# Mutational analysis of a minibinder against an RNA-binding protein

Target, an RNA-binding protein: MVKPSGFLNEHLDEKVELLLKDGSTIEGTLIGYDDHMNLVLEDSEEKKKDKHRRIGTIVLRGNNVVTINPA

Starting minibinder: MVLMYIYLDDDGDFKIYLEKDDNGKIHVSVEAAPSFQELKDSLEKFFNENDFTEVRKKLAELLKEYGISPELIDLLFKKAQ

In silico complex, binder last:
């Protein structure tokens, strides 16, 4: 059984795609996480509805995240 | 240019972001739903009254209060410099 932290560790420094509770999608390089599933991404892009926005570094609480996938 | 975006709550209703303007100056702003208006007002007053060193300390304190680990907070601000 693969635990969520195992996925994060396996994709550290790699691009991931996050689906958030508000329906937005964040794509960025996973550079850190903690035991509470809080995440830090670098070189990130936010997609919300039809709007795209480049954002540099993002930190978010894991409870915002619905799914995490390799990008 | 947005340097950093902080999703502080669990629902995307309270966010802090750092922007660099055309002159290289860093501005710290709060994006909040009405339920967070009092906290937003308090923080923006603090950001306006203090230099970035004190602002960064306040941001780190908030992140810790909202359950972000010290290691992750250090990583975040290392990348934002």
């Amino acid at each position: 059984m693969v635990k969520p932290s195992g996925f994060l560790n396996e994709h550290l420094d790699e691009k991931v795609e996050l689906l958030l509770k508000d329906g937005s999608t964040i794509e960025g390089t996973l550079i850190g996480y903690d035991d509470h599933m809080n995440l830090v991404l670098e070189d990130s892009e936010e997609k919300k509805k039809d709007k795209h926005r480049r954002i540099g570094t993002i930190v978010l609480r894991g409870n915002n995240v619905v799914t995490i996938n390799p990008a | 240019m947005v340097l950093m975006y902080i999703y502080l709550d669990d629902d995307g209703d309270f966010k802090i972001y750092l922007e660099k303007d055309d002159n290289g100056k860093i501005h710290v702003s709060v994006e909040a739903a009405p339920s967070f208006q009092e906290l937003k007002d308090s923080l923006e007053k603090f950001f306006n009254e203090n230099d970035f060193t004190e602002v960064r300390k306040k941001l780190a304190e908030l992140l810790k209060e909202y359950g972000i680990s010290p290691e992750l907070i250090d990583l975040l601000f290392k990348k934002a410099q």

All structures and binding outcomes here are computed predictions, with no affinity measurements behind them.

## 1. L59I and K79A

L59I with K79A is predicted to improve binding over the starting design and becomes the reference, the running best from which each mutant is made. In binder helix 3, K79 touches target I31 and forms a salt bridge with E42; alanine trades these for a backbone hydrogen bond to target T57. Binder L76 also reaches target V40, while position 59, in helix 2, makes no steady contact either way. The salt bridge appears dispensable.

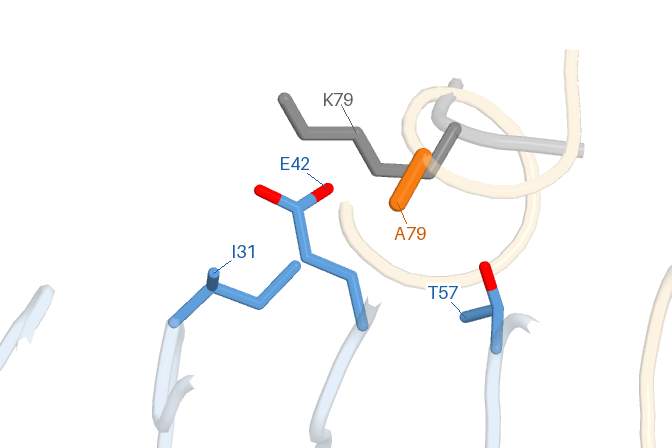
K79A beside target I31, E42 and T57, with the old side chain gray, the new one orange and target residues blue. In every panel, a dashed line is a polar contact in that particular model; only those that persist from model to model count as bonds in the text.

## 2. Y7I and Y17E

The Y7I/Y17E mutant ranks higher and is carried forward. In binder strand 1, isoleucine keeps the backbone pairing with target V59 and the contact with L60, but gives up tyrosine's contacts with target L20, I58 and E46. In strand 2, glutamate replaces a tyrosine lacking steady contacts and forms a salt bridge with target R53. That charge pair may contribute, though the mutations are not separated.

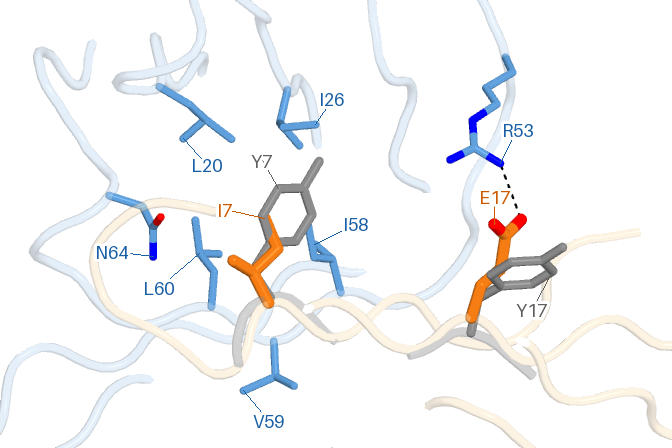
Y7I and Y17E with target L20, R53, I58, V59 and L60.

## 3. E17Q, L72G and L76R

E17Q, L72G and L76R together give a large predicted loss, so the reference stays. Glutamine reduces the salt bridge with target R53 to a hydrogen bond. In helix 3, glycine loses leucine's contacts with target G32, Y33, D34, N38 and V40, while arginine leaves V40 and V59 and pairs with target E42. The pose shifts, plausibly because the helix has lost its hydrophobic anchors.

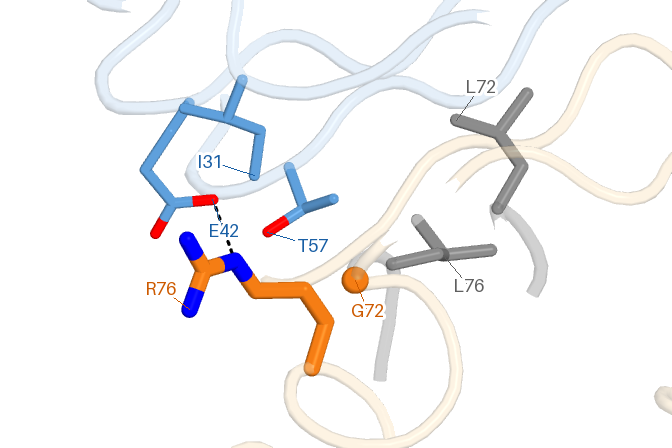
L76R and L72G near target I31, E42 and T57, with the old binder overlaid on the new pose.

## 4. Y5H and D11K

Y5H with D11K is predicted to impair binding and is dropped. Histidine preserves the strand 1 contacts with target I55, T57, I58 and V59. In the following loop, D11K removes a salt bridge with target K21, and binder D10 loses its hold on target K21 and R61. Charge reversal near these basic residues is a plausible cause.

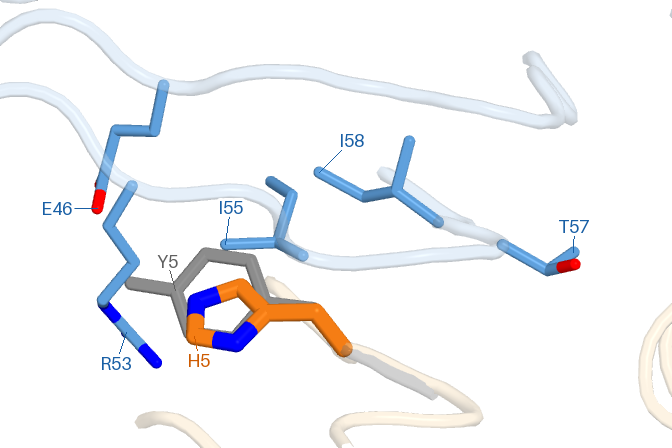
Y5H with target I55, T57 and I58.

## 5. Y5F, L75I and L76F

Y5F, L75I and L76F are jointly predicted to stabilize the complex, giving a new reference. Binder F5 and I75 retain their predecessors' contacts, the latter with target I31. F76 keeps target V40, T57 and V59 and adds I58, while binder L72 gains target L39 and binder I68 loses V59. The larger ring may fill this mostly nonpolar surface better, but its contribution is not isolated.

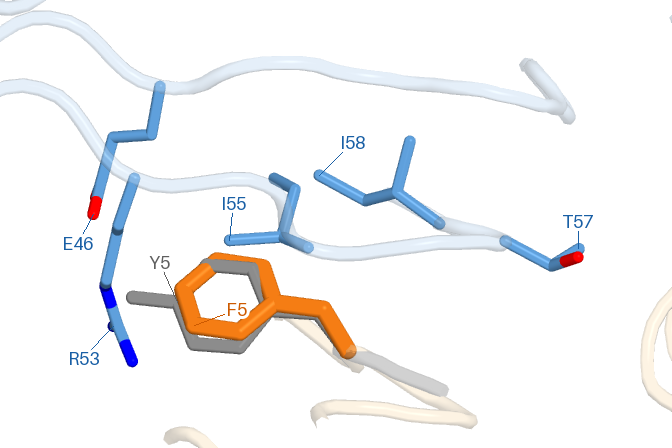
Y5F among target E46, R53, I55 and I58.

## 6. F5K and D10T

Combining F5K and D10T is predicted to be harmful, and neither is kept. Lysine maintains strand pairing and gains a salt bridge with target E46, but leaves I55 and approaches the like-charged R53. In the loop, threonine only grazes target R61 and N63, where aspartate makes a salt bridge and a hydrogen bond, respectively. Backbone bonds from binder D9 and G12 to target N64 also disappear, suggesting a loosened loop.

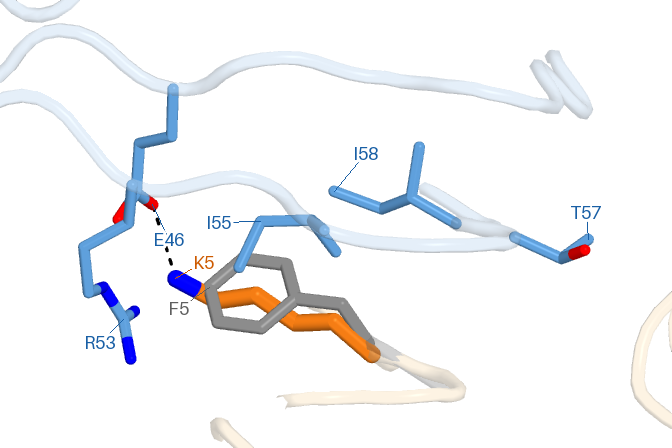
F5K with target E46, R53, I55 and I58.

## 7. D10E and F76Y

The D10E/F76Y mutant ranks far lower and is set aside. The longer glutamate forms a salt bridge with target K21 instead of R61, and binder D11 loses its own bridge to K21. Y76 touches the same residues as phenylalanine but brings a hydroxyl to a largely nonpolar site. Binder L3 also loses its backbone bond to target T57. Either mutation could be responsible.

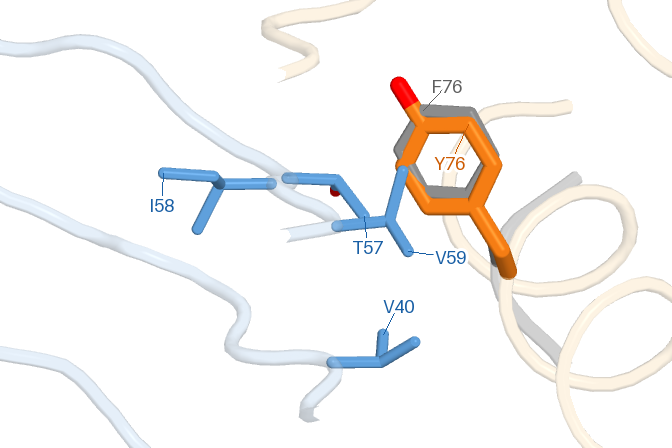
F76Y against target V40, T57, I58 and V59.

## 8. M1S and L3N

M1S with L3N yields a predicted gain and becomes the reference. At the binder's N-terminus, serine just brushes target R54, and asparagine keeps leucine's backbone bond to target T57. Binder I7 gains contact with target I58. These small contact changes do not clearly explain the result.

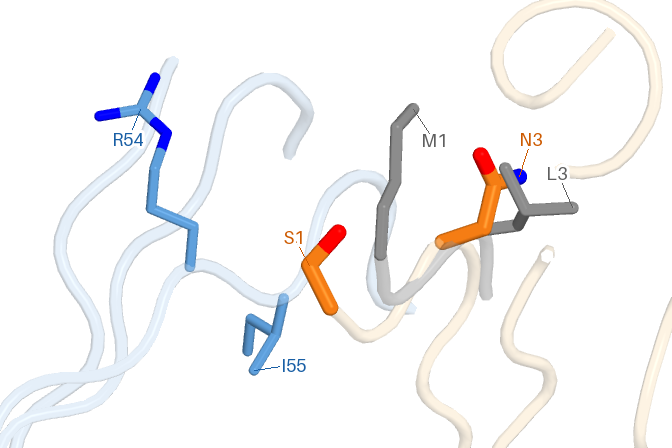
L3N and M1S near target R54 and I55.

## 9. F5K, F36Y and A79K

F5K, F36Y and A79K are together predicted to destabilize the complex, leaving the reference in place. K5 again trades target I55 for a salt bridge with E46, close to R53. Binder loop position 36 has no steady contact with either ring. The restored K79 rests against target I31 without recovering its bridge to E42, and binder D10 loses its close packing with target R61. No single cause stands out.

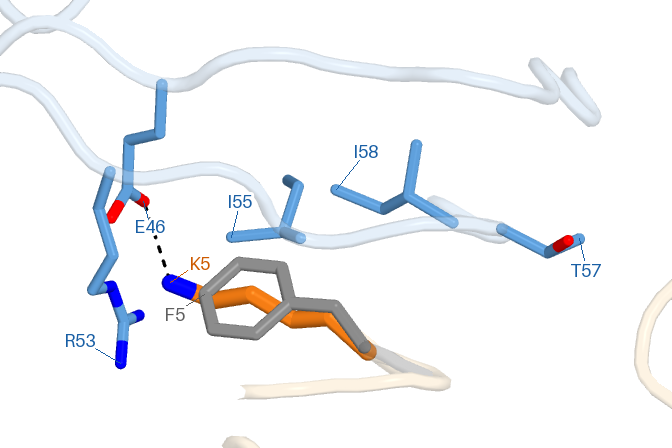
F5K beside target E46, R53 and I55.

## 10. D10T and E71A

D10T with E71A is predicted to impair binding severely and is discarded. Threonine abandons target K21, R61 and N63 for D22 and N64, and binder D11 loses its salt bridge with target K21. Position 71, in helix 3, has no steady contact before or after, so the rearranged loop is the likelier explanation.

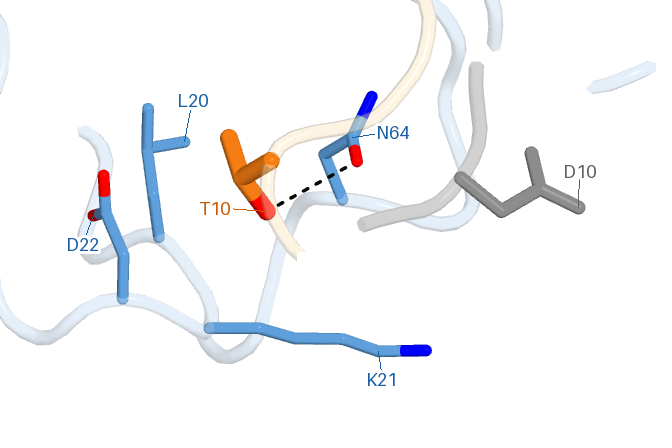
D10T near target K21, D22 and N64, with the old binder overlaid on the new pose.

## 11. D10T and D11E

Pairing D10T with D11E also brings a large predicted loss, and the reference holds. T10 again moves to target D22 and N64, while E11 scarcely reaches target K21. Binder D9 and G12 lose their backbone bonds to target N64. New hydrogen bonds from T10 apparently cannot replace the loop's original network.

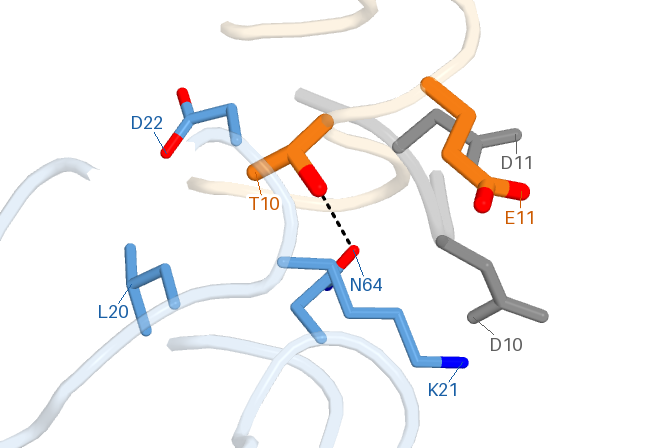
D10T and D11E near target K21, D22 and N64, with the old binder overlaid on the new pose.

## 12. F5K and A33G

F5K with A33G is predicted to be harmless, ranking about level with the reference, which is retained. Binder loop position 33 makes no steady contact. K5 keeps target I58 and the strand pairing, and its bridge to target E46 may offset losing I55 and approaching R53. This suggests that the accompanying mutations drive the losses in mutants 6 and 9.

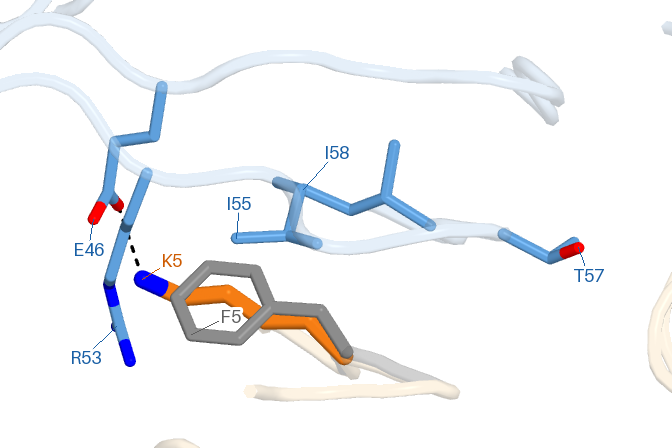
F5K among target E46, R53, I55 and I58.

## 13. D9S and F76H

The D9S/F76H mutant ranks far lower and is not kept. In the reference, the backbone of binder D9 bonds to target N64, and F76 lies against target V40, T57, I58 and V59. The mutant cannot be placed reliably, so its contacts are unknown. A polar histidine may suit that patch poorly, but D9S could also contribute.

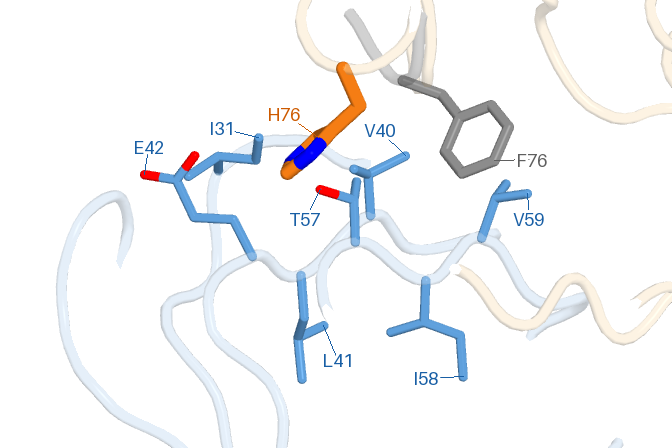
F76H near target V40, T57, I58 and V59, with the mutant overlaid on the earlier design's pose.

## 14. F5K and D11E

F5K with D11E leaves predicted binding essentially unchanged, and the reference stands. K5 makes the same exchange of target I55 for E46. With binder D10 intact, E11 preserves the salt bridge to target K21. Either acid thus seems acceptable at position 11, pointing to D10T as the main problem in mutant 11.

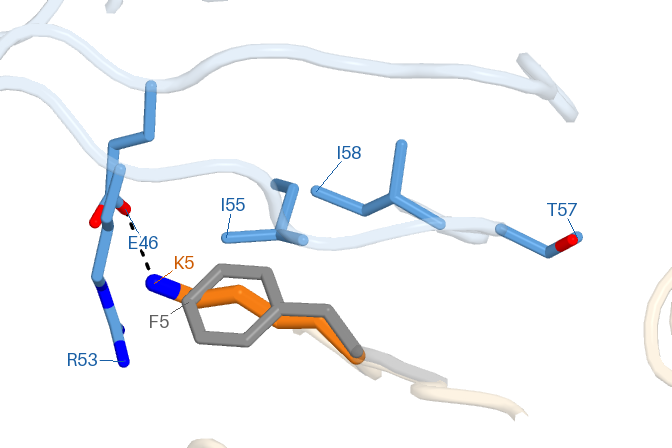
F5K with target E46, R53 and I58.

## 15. M4A, I6A and D9E

M4A, I6A and D9E produce a predicted loss and are dropped. In strand 1, A4 settles against target T57, but A6 retains little of isoleucine's contact with target V59. In the loop, E9 loses the backbone bond to target N64. Binder F5 also leaves target I58, and binder D10 loses contacts with target K21 and R61. Both thinner strand packing and a disturbed loop may matter.

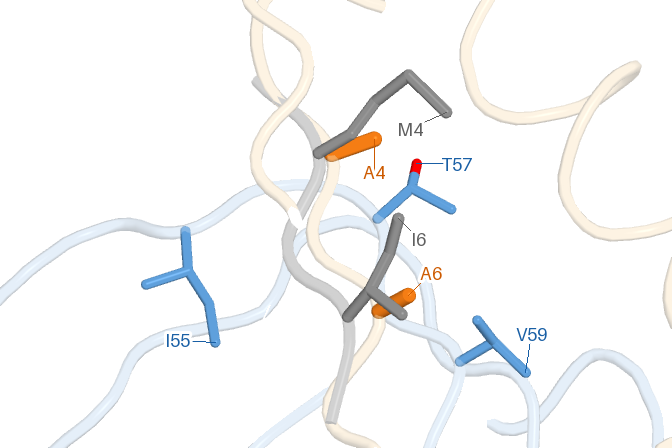
M4A and I6A beside target I55, T57 and V59.

## 16. F76L and A80L

F76L with A80L is predicted to weaken binding and is not adopted. In helix 3, leucine at 76 touches only target V59, giving up V40, T57 and I58, and leucine at 80 loses alanine's contact with target T57. Binder L72 loses target L39 as binder I68 regains V59, reversing changes seen in mutant 5. The helix appears to fit less closely.

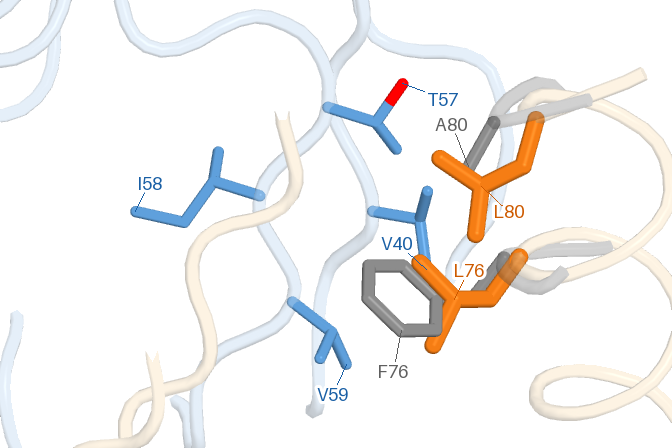
F76L and A80L with target V40, T57, I58 and V59.

## Final design and what the target favors

The best design is mutant 8, which carries M1S, L3N, Y5F, Y7I, Y17E, L59I, L75I, L76F and K79A. It ranks far above the start, and its interface is predicted with confidence.

Final sequence: SVNMFIILDDDGDFKIELEKDDNGKIHVSVEAAPSFQELKDSLEKFFNENDFTEVRKKIAELLKEYGISPELIDIFFKAAQ

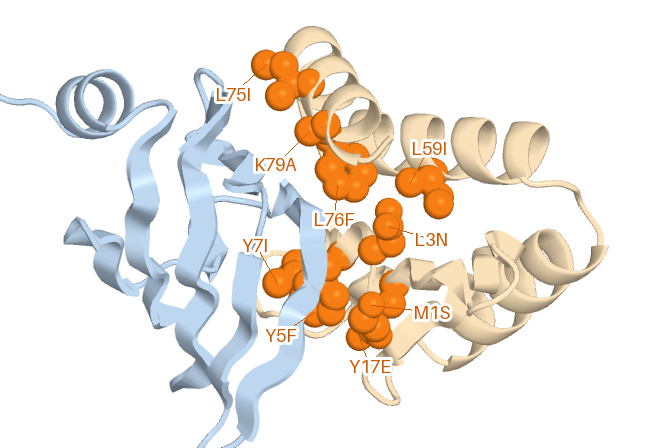
The final complex, with the target pale blue, the binder pale orange and side chains that differ from the start shown as orange spheres.

The predictions favor a binder strand that pairs through positions 3, 5 and 7 with the backbone of target T57 and V59. Hydrophobic binder I6 and I7 cover target I58, V59 and L60, while position 5 accepts phenylalanine or lysine.

They also favor an acidic loop: aspartate at binder position 10 for target R61 and N63, either acid at 11 for target K21, and backbone bonds from D9 and G12 to target N64. Binder E17 complements target R53. In helix 3, the preferred set is nonpolar, with L72 over target G32 to D34 and N38 to V40, I75 against target I31, F76 across target V40 and T57 to V59, and alanines at 79 and 80.

Changes to avoid are replacing binder D10, even with glutamate, reversing the charge at 11, trimming I6 or L72, and putting a polar, charged or smaller side chain at 76. Each appears only in combination with other mutations, so these preferences remain inferences.